The target is bacilysin biosynthesis oxidoreductase YwfH, from Gammaproteobacteria.

Target sequence: MKKTALKRILITCATSHMGSAVAAQLASTHELILTGRNTEKLTSIKREIEQEHPVLTQALDFFDPHSVDLCSEQIQKNNHSLDGIVFILPRIPPSGNVFPDDDEWHELYRKYFITPLRLLRQLTENNLLRQGCKIVMISGLSSKSALTNYATNNCIRHAWLGQAKTMALSLAGQKISVNTLSLGGVMTDAYIGKMQDKAQTQGISYDELMKNEVANIPLQKYASVDDVVEAVTALLGPLANHMTGQNMLLDGGFFKGY

Starting minibinder: MIENFLKVAKKYLDEESFELLKKAIEKKGDEISNEKLLEIHDDIMDYIINVSDEIGTNPEEDVKKGKKYSLKDVAEFLGMTAEEFLQKIENN

This is the structural model for those sequences.
Amino acid sequence: MKKTALKRILITCATSHMGSAVAAQLASTHELILTGRNTEKLTSIKREIEQEHPVLTQALDFFDPHSVDLCSEQIQKNNHSLDGIVFILPRIPPSGNVFPDDDEWHELYRKYFITPLRLLRQLTENNLLRQGCKIVMISGLSSKSALTNYATNNCIRHAWLGQAKTMALSLAGQKISVNTLSLGGVMTDAYIGKMQDKAQTQGISYDELMKNEVANIPLQKYASVDDVVEAVTALLGPLANHMTGQNMLLDGGFFKGY
Amino acid sequence: MIENFLKVAKKYLDEESFELLKKAIEKKGDEISNEKLLEIHDDIMDYIINVSDEIGTNPEEDVKKGKKYSLKDVAEFLGMTAEEFLQKIENN
């Protein structure tokens, strides 16, 4: 009797707090492929979370097309077909420039759109996405609520919405879903440290700073990392059996439009 | 706010970078606004957060282990040179 293959999830930028937290949640029930630039940290995370199911690691630098090619070739060579993708990009540098120059635009689209898209294209073209595969694209508020003067973030995140919708429509015949999770503020350990330092610079308490930072959020807090993990896990599960091409905000009510 | 800002910056920046930043801030003295100081704080910390998030660590723990950051790398993260970054401080 042929046993059904274990479900396999690819996680990009898996050394990030959110990426590693998602990996930790899924490790007990899925085989994982953890990718990112820091291979020592990927190995460390593998050791921390690996249980009964394999946790595989693979170097992946989204700024380098050769790294993308090697990553997809390893997945193909080993026939590591995927049942899900948690697609996290490196943080787009903030730039309060309405008119970035041509070279800045070329670099940003190359690094944060064209080269990362190369991975998704190769996985799709090489038939490495199983029927019913669920793709979760991690994005931010500027995919929906434009940040004044931040043309680069606004445009790149909208380019990904267009690409994600196109994939959702194009891949639906394989029962593949593609949904975007757009995050507001998230209380990672690094962000908590950043806010503690900002309170120190201002000479006020952490609690006073945070009250001001969340004042315009109806739920009066940023999301926890666990809130993000719950949302990602839901979009990898039955919720996405009939939900595709959506951009969902996890923002505590910050965006007040429809 | 300058004194507090410089204490935080000294925690993370390498000695050369810190001295360059300190000189630029001191040249402006009282002319630099608290809003500008917070902008500079956020610029530096955004880079540091990006580095720590990539390696999955805490920035304060990293500096206790000897890690230091350069203004060149901060500026490059923001799409400019270190000289351009310092010029924005001085030209406020």
């Amino acid at each position: 009797m042929k046993k059904t293959a274990l479900k396999r999830i690819l996680i990009t930028c898996a050394t990030s707090h959110m990426g590693s937290a998602v990996a930790a949640q899924l490790a007990s029930t899925h085989e994982l492929i953890l990718t990112g630039r820091n291979t020592e940290k990927l190995t460390s995370i593998k050791r921390e979370i690996e249980q009964e199911h394999p946790v595989l690691t693979q170097a992946l630098d989204f700024f380098d097309p050769h790294s993308v090619d090697l990553c997809s070739e390893q997945i193909q060579k080993n026939n590591h077909s995927l049942d899900g993708i948690v697609f996290i990009l490196p943080r787009i540098p903030p730039s309060g420039n309405v008119f970035p120059d041509d070279d800045e635009w070329h670099e940003l689209y190359r690094k944060y759109f064209i080269t990362p898209l190369r991975l998704l294209r190769q996985l799709t073209e090489n038939n490495l996405l199983r029927q019913g595969c669920k793709i979760v694209m991690i994005s931010g508020l500027s995919s929906k609520s434009a940040l004044t003067n931040y043309a680069t973030n606004n445009c790149i995140r909208h380019a990904w919405l267009g690409q994600a919708k196109t994939m959702a429509l194009s891949l639906a015949g394989q029962k593949i879903s593609v949904n975007t999770l757009s995050l507001g503020g998230v209380m990672t350990d690094a962000y908590i440290g950043k806010m503690q330092d900002k309170a120190q610079t201002q000479g006020i308490s952490y609690d006073e700073l945070m009250k001001n930072e969340v004042a315009n959020i109806p739920l009066q807090k940023y999301a926890s990392v666990d809130d993000v993990v719950e949302a990602v896990t839901a979009l990898l599960g039955p919720l996405a059996n009939h939900m595709t091409g959506q951009n969902m905000l996890l923002d505590g009510g910050f965006f007040k439009g429809y | 706010m300058i004194e507090n800002f410089l204490k935080v910056a000294k925690k993370y920046l390498d000695e050369e970078s810190f001295e360059l930043l300190k000189k630029a801030i001191e040249k402006k003295g009282d002319e630099i606004s608290n809003e500008k100081l917070l902008e500079i704080h956020d610029d530096i910390m955004d880079y540091i957060i990006n580095v720590s998030d990539e390696i999955g660590t805490n920035p304060e723990e990293d500096v206790k282990k000897g890690k230091k950051y350069s203004l060149k790398d901060v500026a490059e993260f923001l799409g400019m040179t270190a000289e351009e970054f310092l010029q924005k401080i001085e030209n406020n």

All structures, and all judgments of how a change affects binding, are computed rather than measured.

Problem: What does Phe5→His + Ile55→Leu do to the starting binder?

Solution: Predicted binding stays about the same, so neither change is kept. Phe5, in the binder's first helix, rests against target Thr201, which histidine only grazes. In the third helix, Leu55 makes a backbone hydrogen bond to target Asn38. Elsewhere, binder Asp42 gains a salt bridge to target Lys194, while binder His41 loses its hydrogen bond to Thr201. Gains and losses may cancel.

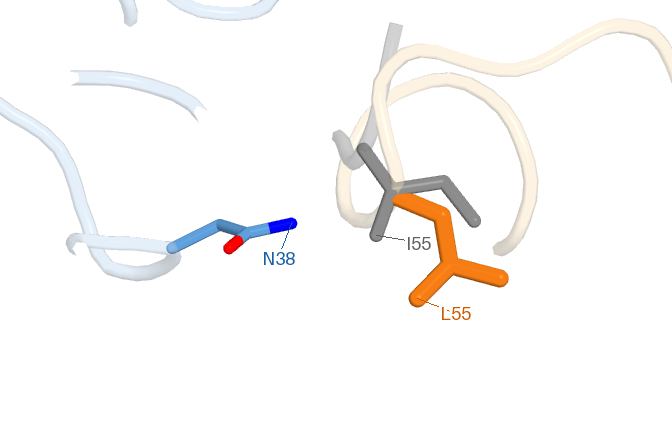
Ile55→Leu beside target Asn38, with the old side chain gray, the new one orange and target residues blue. Only one of the repeated predictions is pictured each time, with dashes for its possible hydrogen bonds; some don't hold up in repeat predictions, and the text doesn't count them.

Problem: How does the binder's first helix respond to Val8→Asn?

Solution: Predicted binding is weaker, and valine stays. Val8 fits against target Asp197 and Gln200, whereas asparagine cannot be placed reliably. A branched, nonpolar side chain probably fills this spot better.

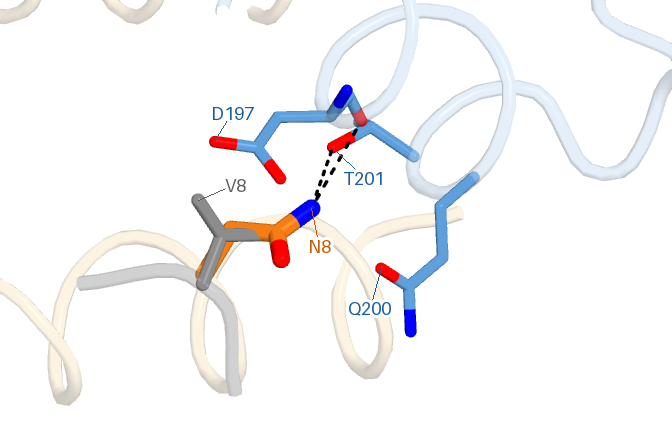
Val8→Asn near target Asp197, Gln200 and Thr201.

Problem: What follows from Pro59→Met in the binder's fourth helix?

Solution: The change weakens predicted binding and is dropped. Proline only brushes target Ala190, while methionine lies against both Ala190 and Gly193. Binder His41 loses its hydrogen bond, but that also happened in the first trial without a net cost. The contacts leave the result unexplained, though proline's rigidity may matter.

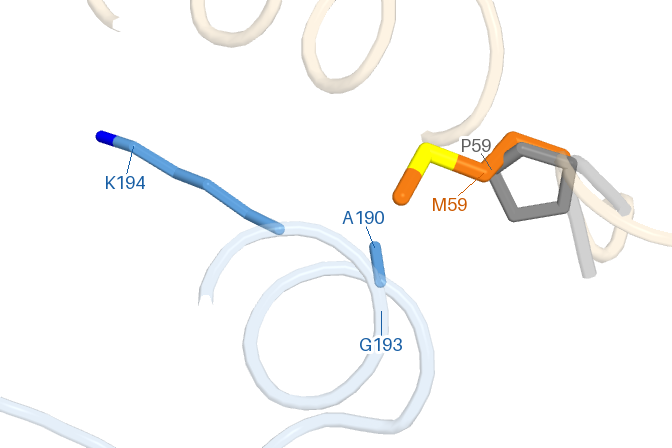
Pro59→Met near target Ala190, Gly193 and Lys194.

Problem: What is the effect of Asp42→Tyr in the binder's third helix?

Solution: Predicted binding is far weaker, so aspartate remains. Asp42 forms a salt bridge with target Lys198, and tyrosine has no dependable modelled position. A bulky, neutral ring is probably a poor replacement for a small acid facing the target's lysines.

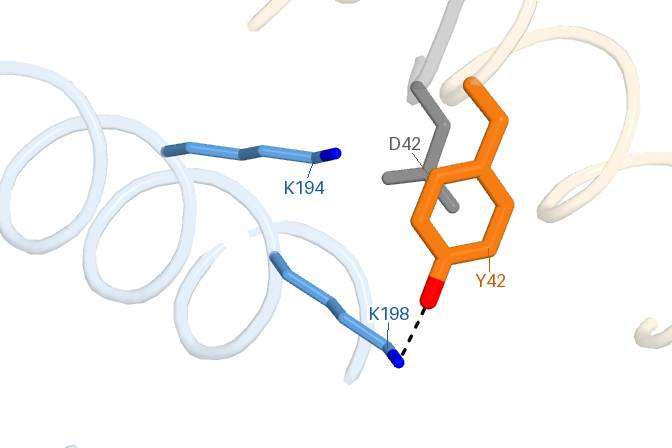
Asp42→Tyr near target Lys194 and Lys198.

Problem: How does Asn58→Thr fare in a loop of the binder?

Solution: Predicted binding is stronger, and Thr58 enters the working design. Asparagine merely skims target Asp189, whereas threonine nestles against Asp189 and Ala190. Its compact, branched shape seems to suit this end of the target's helix.

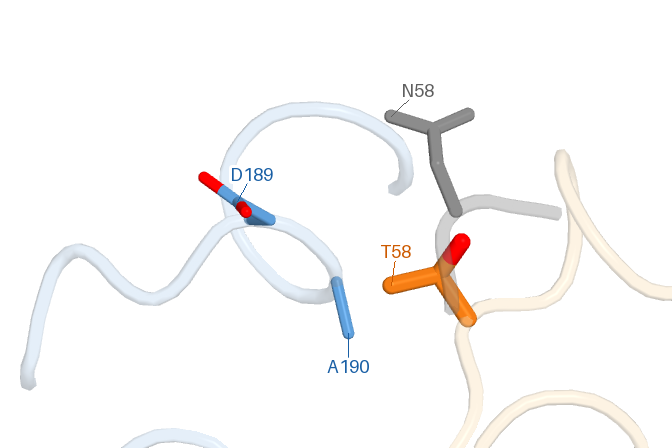
Asn58→Thr beside target Asp189 and Ala190.

Problem: With Thr58 in place, what does His41→Phe + Phe77→Tyr do?

Solution: The pair makes predicted binding far stronger, and both changes join the working design. Binder His41 lies against target Asp197, Lys198 and Thr201, hydrogen-bonding to the last. Phenylalanine gives up Thr201 and spans Lys194, Asp197 and Lys198, plausibly favoring the nonpolar stems of the lysines. In the binder's fifth helix, Tyr77 covers target Pro93 and Pro94, as phenylalanine did.

Meanwhile, binder Asn4 gains a hydrogen bond to the backbone of target Gln200, binder Asp42 gains a salt bridge to Lys194, and binder Asp46 loses contact with Pro94. Neither change is tested alone, so the credit cannot be divided.

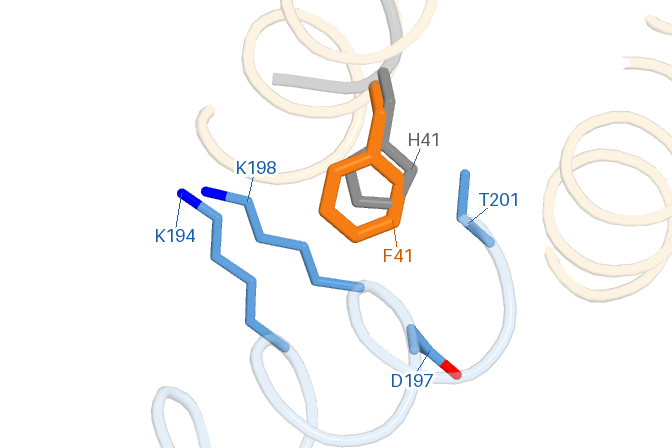
His41→Phe among target Lys194, Asp197, Lys198 and Thr201.

Problem: What happens with Lys11→Asn + Met45→Thr?

Solution: Little changes in predicted binding, and the pair is set aside. In the binder's first helix, Lys11 forms a salt bridge with target Asp197, while asparagine makes no lasting contact. In the third, threonine meets target Lys194 as methionine does, and Asp46 regains Pro94. The salt bridge appears dispensable, at least in this combination.

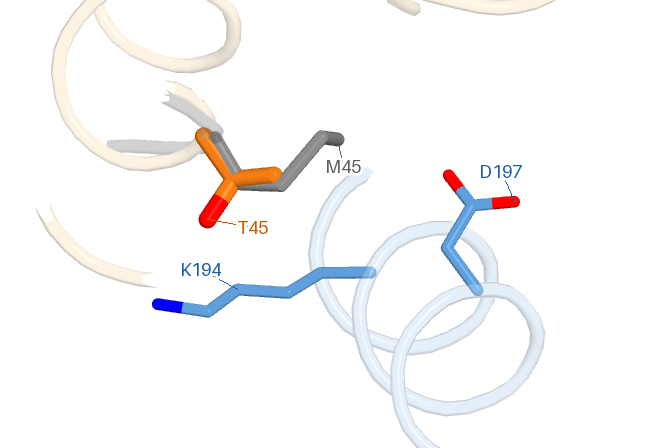
Met45→Thr near target Lys194 and Asp197.

Problem: How does Glu60→Gln play out in the binder's fourth helix?

Solution: Predicted binding holds level, so Glu60 stays. Glutamate has no stable target contact in the working design. Neutral glutamine touches target Gly193 and hydrogen-bonds to Asp197, and binder Lys11 gains a hydrogen bond to target Gln200. These bonds may add little because they replace bonds to water.

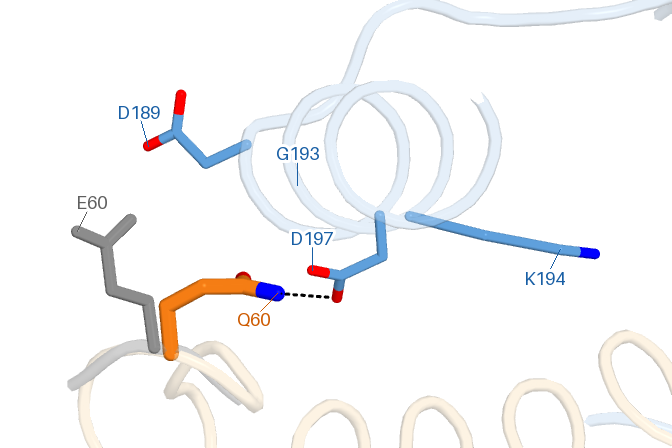
Glu60→Gln near target Asp189, Gly193, Lys194 and Asp197.

Problem: What comes of Val8→Ala in the binder's first helix?

Solution: Alanine gives weaker predicted binding and is discarded. It loses valine's contacts with target Asp197 and Gln200 and only just reaches Thr201. Together with the asparagine trial, this suggests that the position needs both nonpolar character and enough bulk.

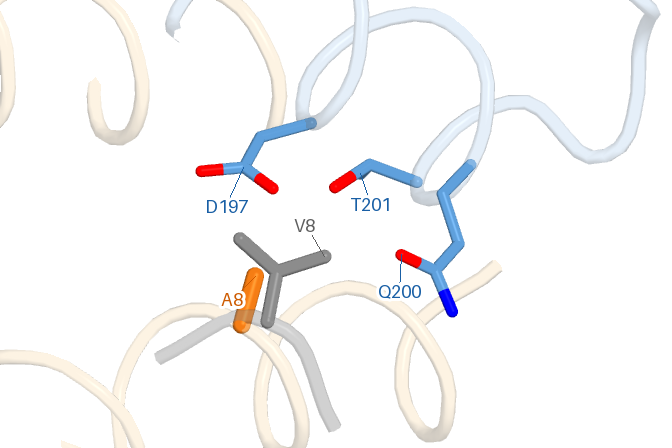
Val8→Ala near target Asp197, Gln200 and Thr201.

Problem: What does Asn50→Tyr do in the binder's third helix?

Solution: Predicted binding is essentially unchanged, and the working design keeps asparagine. Tyrosine leans on target Arg91, which asparagine hardly reaches, but binder Thr58 loses contact with target Ala190. Aromatic rings often pair well with arginine, so one effect may offset the other.

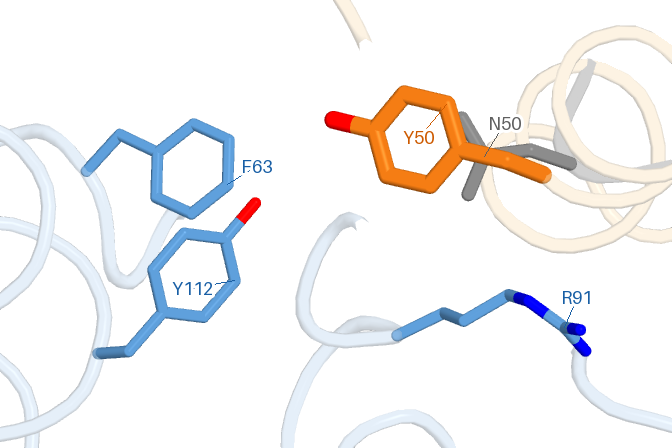
Asn50→Tyr near target Phe63, Arg91 and Tyr112.

Problem: How does the design respond to Lys7→Glu in its first helix?

Solution: Reversing this charge leaves predicted binding about where it was, and Lys7 is retained. Either side chain only brushes target Gln200, so charge probably matters little here. Binder Asp46 and Leu78 pick up contacts with target Pro94, to no net benefit.

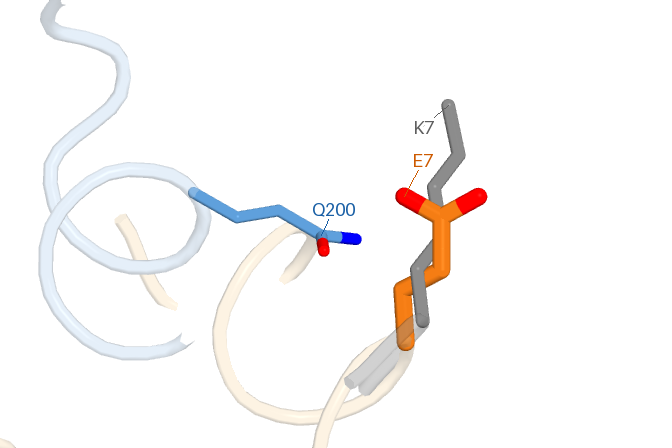
Lys7→Glu beside target Gln200.

Problem: What results from Leu38→Ile in the binder's third helix?

Solution: The two are about equal in predicted binding, so leucine stays. Leu38 sits against target Lys198 and Gln202, and isoleucine keeps only Gln202. The position seems to tolerate either nonpolar shape.

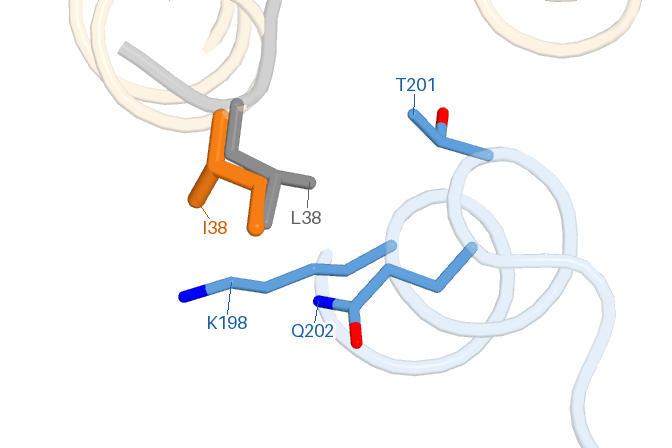
Leu38→Ile near target Lys198, Thr201 and Gln202.

Problem: What is the effect of Lys11→Thr + Tyr77→Leu?

Solution: Predicted binding comes out weaker, and neither change is adopted. Binder Thr11 loses the salt bridge to target Asp197, while binder Leu77 holds target Pro93 but lets go of Pro94. Since losing that bridge was tolerated earlier, the missing aromatic ring is the likelier cause, though this trial does not isolate it.

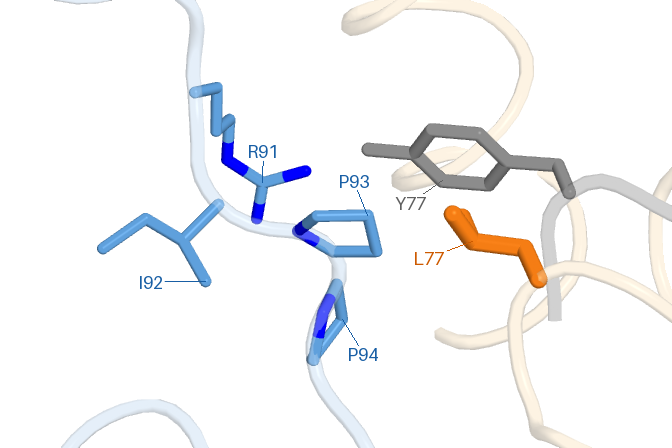
Tyr77→Leu near target Arg91, Ile92, Pro93 and Pro94.

Problem: How does Ile55→Gln fare in the binder's third helix?

Solution: There is no clear shift in predicted binding, and isoleucine remains. In the working design, Ile55 makes a backbone hydrogen bond to target Asn38, and so does glutamine. Leucine made the same bond earlier, suggesting that the side chain matters little.

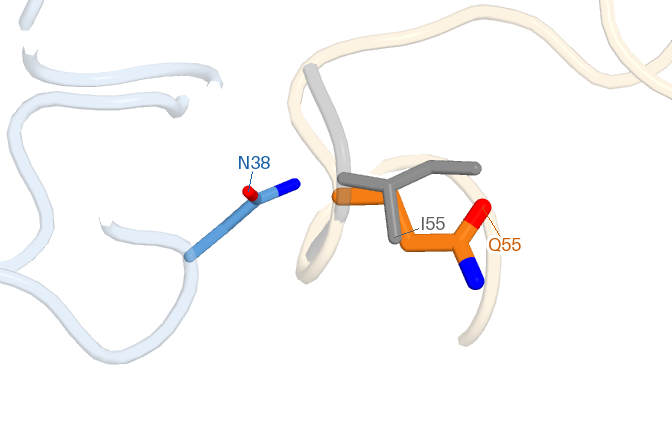
Ile55→Gln beside target Asn38.

The best design overall carries His41→Phe + Asn58→Thr + Phe77→Tyr. Its modelled interface is confident, and its predicted binding is far stronger than the starting binder's.

Final minibinder: MIENFLKVAKKYLDEESFELLKKAIEKKGDEISNEKLLEIFDDIMDYIINVSDEIGTTPEEDVKKGKKYSLKDVAEYLGMTAEEFLQKIENN

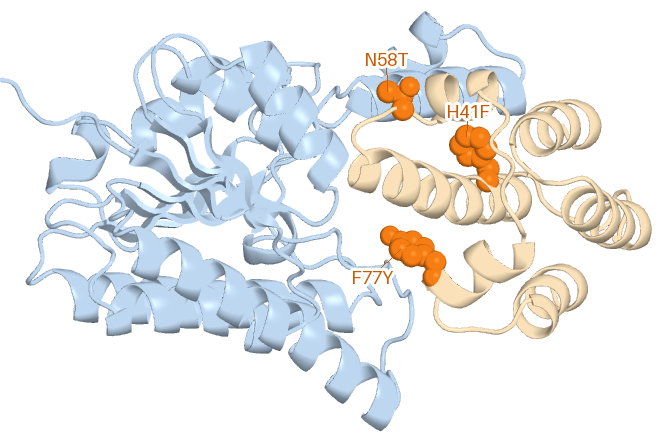
The final complex, with the target pale blue, the binder pale orange and side chains that differ from the start as orange spheres.

The predictions favor a binder that covers the target's helical stretch from Asp189 to Gln202 with closely fitting side chains. On the binder, that means branched, nonpolar valine at position 8 against Asp197 and Gln200, compact threonine at 58 against Asp189 and Ala190, and proline at 59. An acid at 42 suits the target's Lys194 and Lys198. Phenylalanine at 41, across those lysines, and tyrosine at 77, over target Pro93 and Pro94, are favored as a pair.

Binder positions 7, 38, 50, 55 and 60 tolerate the changes tried, and added contacts alone do not ensure stronger predicted binding. The predictions argue against a smaller or polar residue at 8, methionine at 59, probably the loss of the ring at 77, and above all a bulky, neutral replacement for the acid at 42.